The target is inorganic diphosphatase from Pentapetalae.

Target sequence: MAAIVVVFDFDRTLIDGDSDSWVVTEMGLSDLFHQLRSTLPWNSLMDRMMKELHSRGETADDIAECLKKTPVHPRIAAAIKAAHAFGCDLRILSDANQFFIEKILEHHDLMGCFSKIYTNPTFVDEEGRLRIFPYHDSTLSPHGCSLCPSNLCKACRGLVYFDCWIYCLWSPRFC

Starting nanobody, numbered sequentially along the chain: QVQLVESGGGLVQPGRSLRLSCAASGYSSSYLRMAWYRQAPGKQRELVASINYEGNAEYADSVKGRFTISRDNGKNTVYLQMNSLKPEDTAVYYCNVYLSDYWGQGTQVTVSS

Predicted starting complex, target first:
């Protein structure tokens, strides 16, 4: 039997705010962020912010501790757990990144409620620097949608599910 | 860029043990939750176990007490120790950055007399 699939945006939907802006503000990056905001695509901008944090001696653990302070409304957390217990297939579609989403969800004991996260990948390099990569590498695997950023197409990911009824809780900033 | 490579699969008799390894190359996955999935022929891929950076593990009910997931963050490697293997454990086992599109190619485990 097909499950009900619910696709959530992360920022301003599951959390009360924007995870990227939270890190920028709380870790003292606001001036640099604003200087560079109009000159770089969003995920390149955030990767550059991770470079700056690393140059200041901040580790992935330091970034994780900052992220754990991001508020998640208790009613939202309860609704996610209830939907999961009901048997809904819960997924996240976000132009944030894997590390930020994982650290927030783990802290609030919500990670196990989801079956899939579609977002920009993150890994740590040999120097200990957190790296943020585009989900759709425009040079290797472009998604072909003209309405979305080249790194992630929310419309394509949120609209195509085989054998499922789709309920999408879309941000007004969707694609 | 990041590749996950599983190893350690094979043909074993019921009741025996196997240890699977998943090595990440390129960038480190050590700060992320890592998972083992398995897929038997004609069945959907299912979560077997996952482990976060701190070593906290979660298991499917079907493998609790028999399988142990562990990680060596220094080697950027995740392990699945599979004890008391049953024919029902026969599947291709996949390493995955939990809930992401990043998968290994899989290693076959066959449990039969």
């Amino acid at each position: 039997m097909a499950a009900i699939v619910v696709v959530f945006d992360f920022d301003r939907t599951l959390i009360d705010g924007d995870s990227d802006s939270w890190v920028v503000t709380e870790m003292g990056l606001s001036d640099l962020f604003h200087q560079l905001r109009s000159t770089l695509p969003w995920n390149s901008l955030m990767d550059r912010m991770m470079k700056e944090l690393h140059s200041r001696g901040e580790t992935a653990d330091d970034i994780a501790e900052c992220l754990k302070k991001t508020p998640v409304h208790p009613r939202i957390a309860a609704a996610i757990k209830a939907a999961h217990a009901f048997g809904c297939d819960l997924r996240i579609l976000s132009d944030a990144n894997q590390f930020f989403i994982e650290k927030i969800l783990e802290h609030h004991d919500l990670m196990g409620c989801f079956s899939k996260i579609y977002t920009n990948p993150t890994f740590v390099d040999e120097e200990g620097r957190l790296r943020i990569f585009p989900y759709h590498d425009s040079t290797l695997s472009p998604h072909g949608c003209s309405l979305c950023p080249s790194n992630l197409c929310k419309a394509c990911r949120g609209l195509v599910y085989f054998d499922c009824w789709i309920y999408c809780l879309w941000s007004p900033r969707f694609c | 860029q990041v590749q996950l490579v599983e190893s350690g699969g094979g043909l074993v008799q019921p009741g025996r043990s196997l240890r699977l390894s998943c090595a990440a190359s390129g960038y480190s996955s050590s700060y992320l939750r890592m998972a083992w999935y398995r897929q038997a022929p004609g069945k959907q891929r299912e979560l077997v176990a996952s482990i976060n950076y701190e070593g906290n593990a979660e298991y499917a009910d079907s493998v609790k007490g028999r399988f142990t997931i562990s990680r060596d963050n220094g080697k950027n490697t995740v392990y699945l120790q599979m004890n008391s293997l049953k024919p029902e454990d026969t599947a291709v086992y996949y390493c995955n950055v939990y809930l992401s599109d990043y998968w290994g190619q899989g290693t076959q485990v066959t449990v039969s007399s």

Every structure and change in binding described here was computed by a model, and none was measured.

## Variant 1: position 28

The first mutation was S to F at position 28, in the nanobody's CDR1 loop. S28 lay against target V124, their backbones joined by a hydrogen bond. The variant was a far poorer predicted binder than the starting design, which remained the incumbent, or best design so far. No reliable pose emerged to show why.

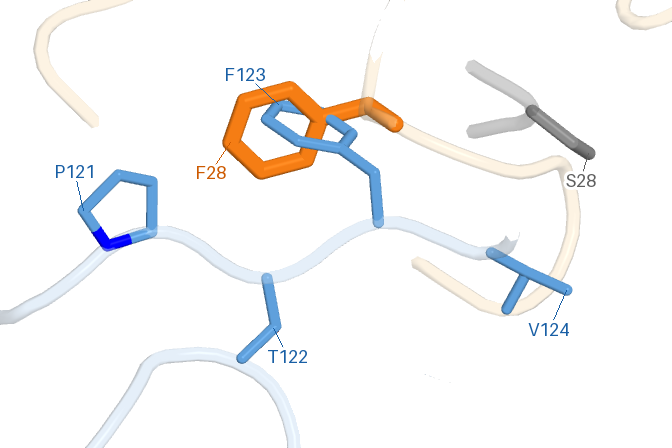
S to F at position 28, overlaid on the earlier pose near target F123 and V124, with the old side chain gray, the new one orange and target residues blue. These views use one predicted model apiece and draw its polar contacts as dashes; only those that persist from model to model count as bonds in the text.

## Variant 2: positions 28 and 101

S to P at position 28 was paired with D to W at position 101, in CDR3. S28 bonded to target V124, while D101 formed a salt bridge with target K116 and a hydrogen bond with target Y135. Predicted binding was far poorer, and the complex could not be placed with confidence. Either mutation could have been responsible, since proline constrains the backbone and tryptophan cannot form a salt bridge.

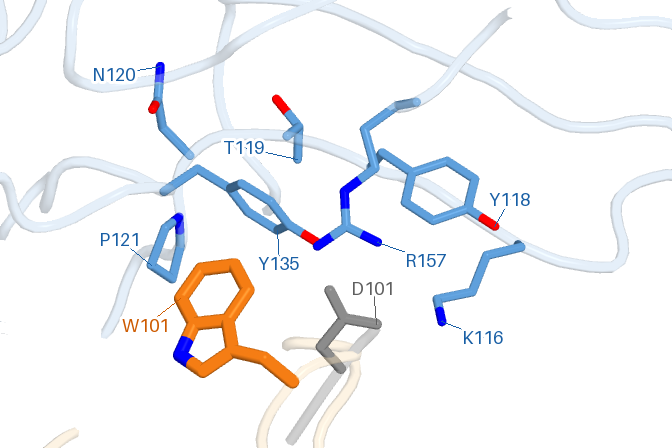
D to W at position 101, overlaid on the earlier pose near target K116 and Y135.

## Variant 3: positions 100 and 101

This variant combined S to D at position 100 with D to T at position 101. S100 only grazed target Q98, K116 and I117, whereas D101 paired with K116. The result was a much poorer predicted binder with an uncertain pose. Moving the negative charge one residue along may have spoiled its alignment with the lysine.

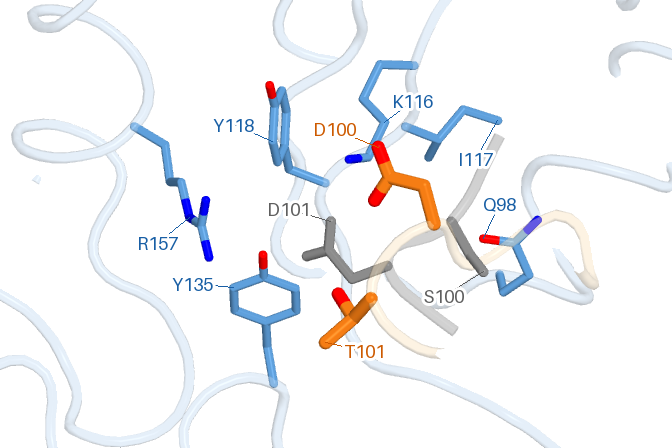
S to D at position 100 and D to T at position 101, overlaid on the earlier pose near target Q98, K116 and Y135.

## Variant 4: position 31

Y to Q at position 31 replaced a CDR1 residue that rested on target A60, F99 and V124 and had a backbone hydrogen bond to target K103. It gave a far poorer predicted binder than the starting design. Without a dependable pose, it was unclear whether glutamine could keep those contacts.

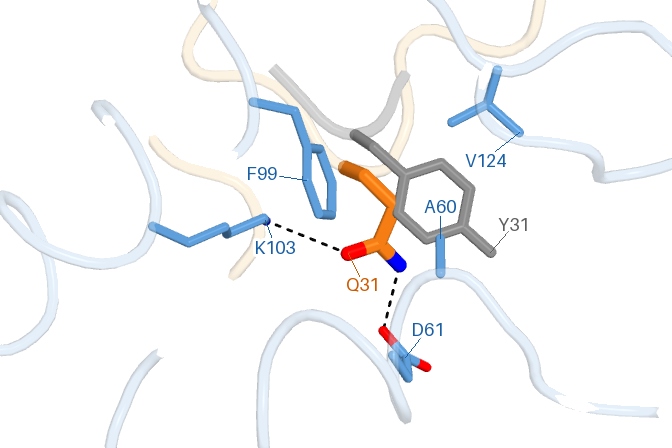
Y to Q at position 31, beside target A60, F99, K103 and V124.

## Variant 5: positions 32 and 33

L to N at position 32 came with R to Y at position 33. L32 sat against target Q98, F99 and F123, and R33 made a backbone hydrogen bond to target E102 and a salt bridge with target E106. Together they made a far poorer predicted binder, with no trustworthy pose. Losing the hydrophobic side chain, the positive charge or both was a plausible cause.

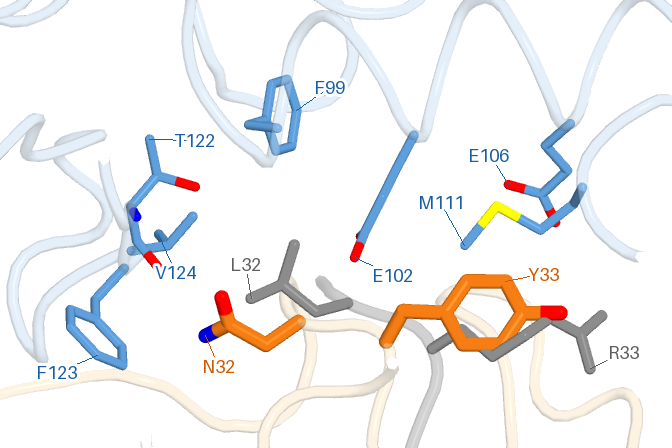
L to N at position 32 and R to Y at position 33, near target F99, E102, E106 and F123.

## Variant 6: positions 31 and 53

Y to Q at position 31 returned, alongside Y to N at position 53 in CDR2. Y31 contacted target A60, F99, V124 and K103, while Y53 merely brushed target D61 and K103. This variant was a better predicted binder and became the incumbent.

Q31 kept the tyrosine's contacts, and N53 gained a hydrogen bond to target K103. Since Q31 alone had fared badly, N53 made the difference in this pairing, perhaps because its short amide suited the lysine. Whether Q31 added anything was unresolved.

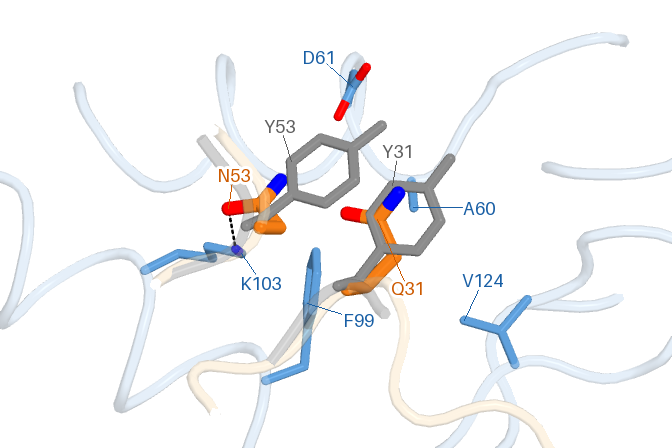
Y to Q at position 31 and Y to N at position 53, with target A60, D61, F99, K103 and V124.

## Variant 7: positions 27 and 30

The mutations were Y to T at position 27 and S to Y at position 30. Y27 lay across target F123, V124, D125 and F133, and S30 scarcely reached V124. Against the new incumbent, this was a far poorer predicted binder.

T27 only skimmed target F123, V124 and D125, and Y30 found no steady partner. Nearby, packing against target V124 passed from binder S28 to S29, and binder L32 traded target F123 for E102. Loss of the broad ring at 27 was a likely cause, though the mutations were not separated.

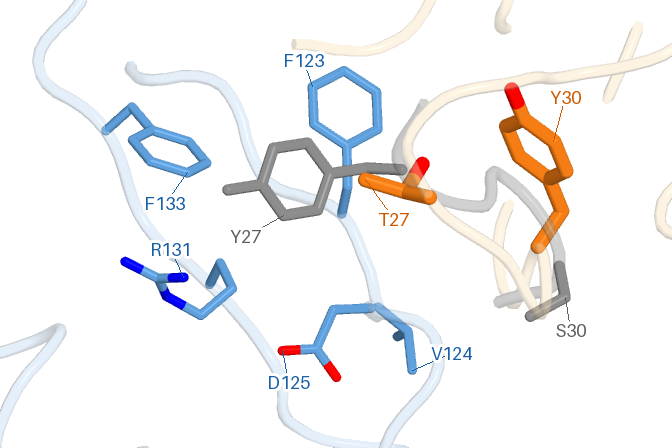
Y to T at position 27 and S to Y at position 30, near target F123, V124, D125 and F133.

## Variant 8: positions 100 and 101

S to T at position 100 accompanied D to E at position 101. S100 lightly touched target Q98, K116 and I117, and D101 engaged target K116 and Y135. The pair yielded a much poorer predicted binder whose placement was unresolved. The charge was preserved, which suggested that side-chain length or branching mattered in this stretch.

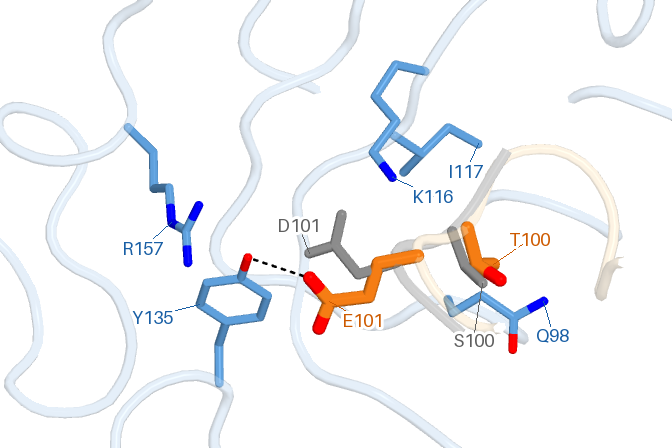
S to T at position 100 and D to E at position 101, near target Q98, K116, I117 and Y135.

## Variant 9: position 27

Y to I at position 27 changed only the residue covering target F123, V124, D125 and F133. Predicted binding became far poorer, and no convincing pose was found. Hydrophobicity alone seemed insufficient: a branched side chain may not match a flat ring against the target's phenylalanines.

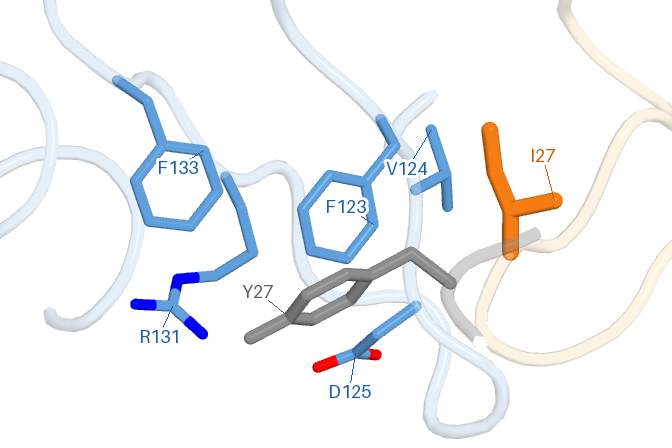
Y to I at position 27, beside target F123, V124, D125 and F133.

## Variant 10: position 98

In CDR3, Y to V at position 98 altered a residue that leaned on target M111 and had a backbone hydrogen bond to target Q98. This was a far poorer predicted binder than the incumbent. Its pose was uncertain, but valine may have been too short to reach the methionine.

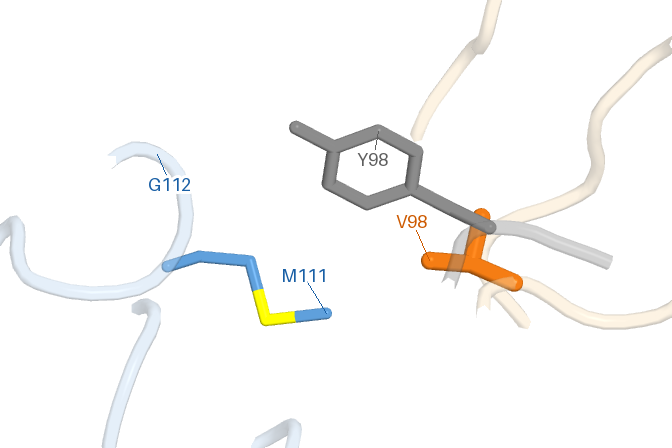
Y to V at position 98, next to target M111 and G112.

## Variant 11: position 32

L to W at position 32 enlarged the side chain lying against target Q98, F99 and F123. A much poorer predicted binder resulted, without a reliable pose. The space that held leucine was possibly too tight for tryptophan.

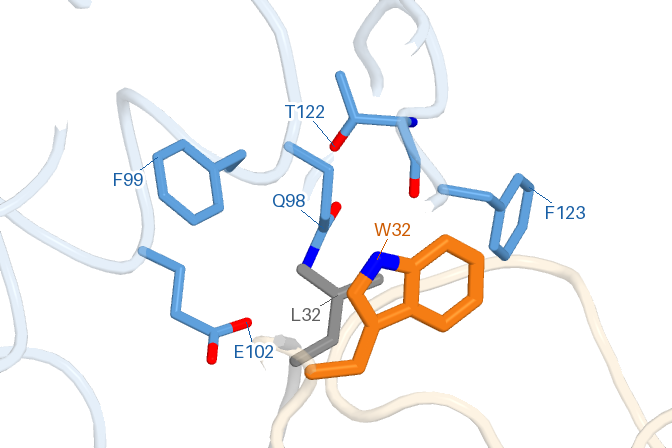
L to W at position 32, overlaid on the earlier pose near target Q98, F99 and F123.

## Variant 12: position 29

S to T at position 29 changed a CDR1 residue that had no lasting contact with the target. The variant proved a better predicted binder, so T29 joined Q31 and N53 in the incumbent. T29 now rested on target F123, while binder L32 lost its contact with target Q98. Threonine's extra methyl group probably gave the phenylalanine ring a small nonpolar surface to meet.

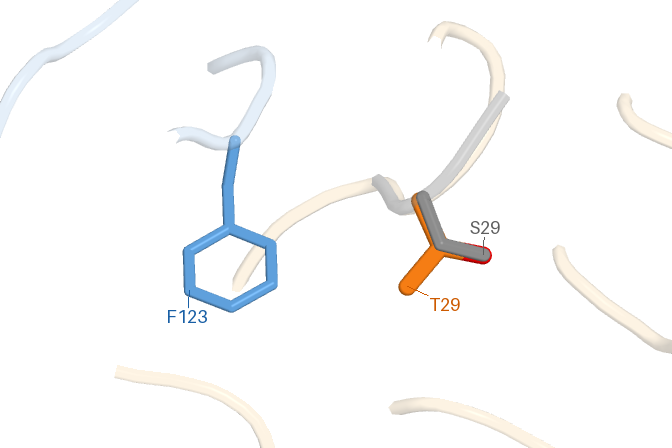
S to T at position 29, beside target F123.

## Variant 13: position 32

L to W at position 32 was tried on the updated incumbent, where L32 lay against target F123. Again it made a far poorer predicted binder with no settled pose. T29 had apparently not made room for the larger side chain.

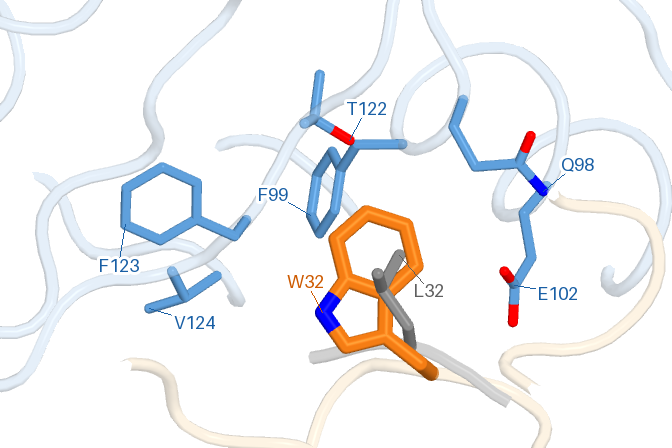
L to W at position 32, among target Q98, F99, E102 and F123.

## Variant 14: positions 32 and 100

L to V at position 32 was combined with S to T at position 100. L32 contacted target F123, and S100 sat just within reach of target Q98, K116 and I117. The variant was a much poorer predicted binder and could not be positioned reliably. Valine may have fallen short of F123, or threonine, also present in variant 8, may have disturbed CDR3.

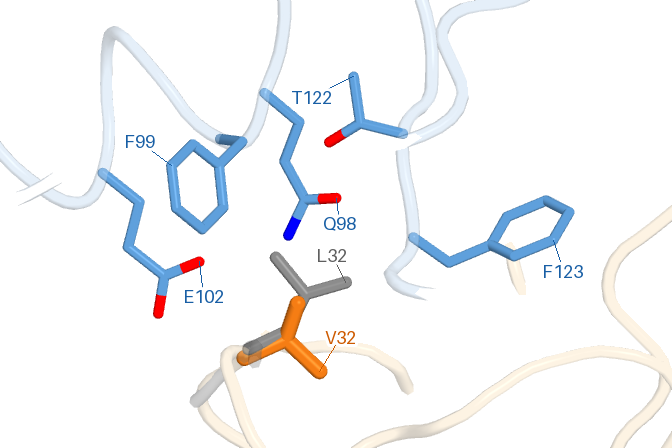
L to V at position 32, near target Q98, F99 and F123.

## Variant 15: position 102

Y to L at position 102 replaced a CDR3 ring resting on target P121 and F123. Predicted binding was essentially unchanged, and the incumbent kept Y102. L102 still touched F123 but not P121, and binder Q1 lost its contacts with target F123 and F133. Those lost contacts seemed to matter little, with leucine supplying enough hydrophobic surface.

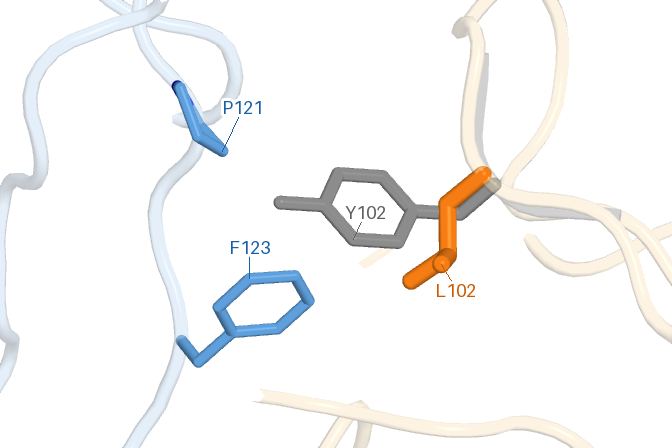
Y to L at position 102, beside target P121 and F123.

## Variant 16: positions 99 and 102

This variant carried L to M at position 99 and Y to S at position 102. L99 nestled among target M111, F114, S115, K116 and I117, with a hydrogen bond between its backbone and that of I117. Y102 lay on target P121 and F123. The combination was a far poorer predicted binder, lacking a credible pose. Flexible methionine may have fitted less well, or serine may have left F123 uncovered.

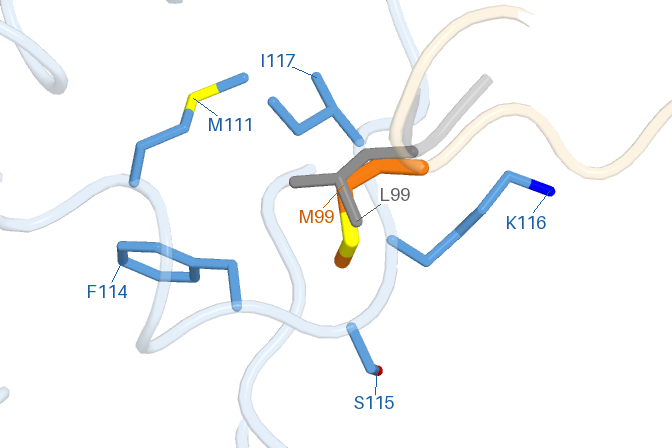
L to M at position 99, overlaid on the earlier pose among target M111, F114, S115, K116 and I117.

## Variant 17: position 99

Y replaced L in the single mutation L to Y at position 99, where leucine met target M111 and the stretch from F114 to I117. Predicted binding was far poorer than the incumbent's. No dependable pose emerged, but the longer, polar-tipped ring might have crowded the site and strained the backbone bond to I117.

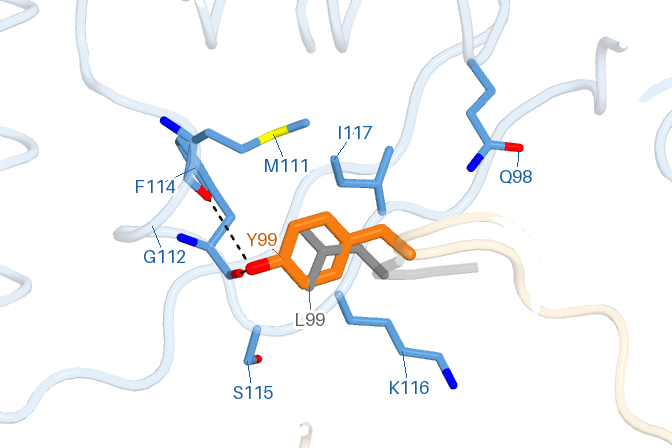
L to Y at position 99, near target M111, F114, K116 and I117.

## Variant 18: position 28

S to F at position 28 was repeated, now with T29, Q31 and N53 present. S28 still lay against target V124 and bonded to its backbone. This time the variant was a better predicted binder, and it became the incumbent.

F28 kept the backbone bond and spread its packing from target V124 to D125 and E126, which probably accounted for the gain. The contacts did not explain why the same mutation had fared so badly in variant 1, but the contrast showed that a predicted effect can depend on the surrounding sequence.

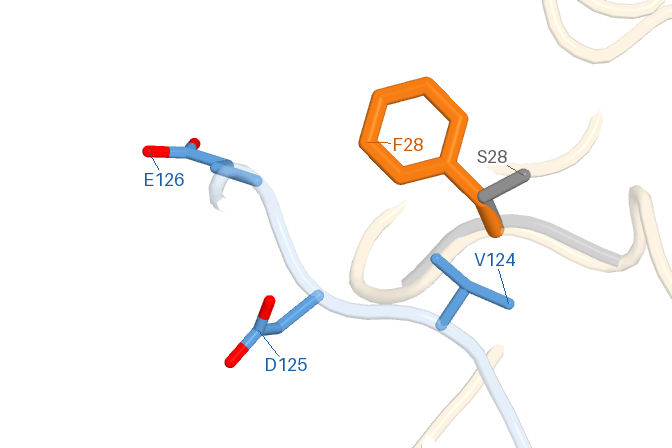
S to F at position 28, beside target V124, D125 and E126.

## The resulting design

The best design overall carried F28, T29, Q31 and N53. It was a far better predicted binder than the starting nanobody, and its interface was modelled with confidence.

Final sequence: QVQLVESGGGLVQPGRSLRLSCAASGYFTSQLRMAWYRQAPGKQRELVASINNEGNAEYADSVKGRFTISRDNGKNTVYLQMNSLKPEDTAVYYCNVYLSDYWGQGTQVTVSS

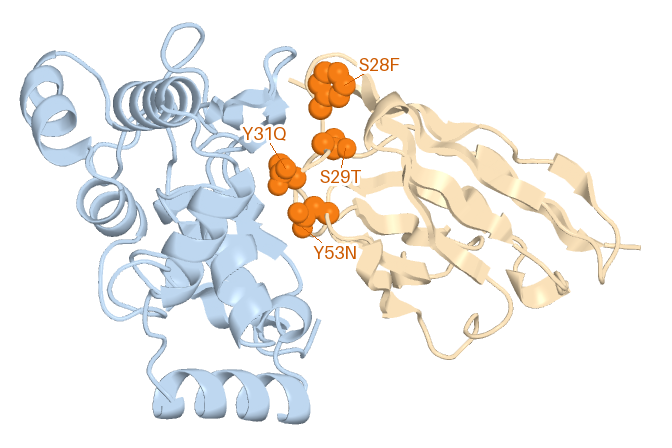
The whole final complex, with the target pale blue, the binder pale orange and the side chains that differ from the start as orange spheres.

## What the predictions favored

The predictions favored broad coverage of the target surface around F123 and V124. On the binder, that meant an aromatic Y27, a small T29, a medium-sized hydrophobic L32 and, once the other retained mutations were present, F28 with its backbone bond to V124. Binder position 102 accepted either tyrosine or leucine. Around target M111 and I117, the model preferred the binder's original Y98 and L99.

Charged target residues were best met by polar partners: binder N53 for target K103, binder R33 for target E106 and binder D101 for target K116. R33 and D101 were only ever mutated alongside other residues, so their importance was less certain.

The changes to avoid were removing the rings at binder positions 27 and 98, putting bulky aromatics at 32 or 99, altering 100 and 101 together, and introducing Q31 without N53. Predicted gains came with new contacts from lightly engaged positions, while the main hydrophobic packing and the salt bridges stayed in place.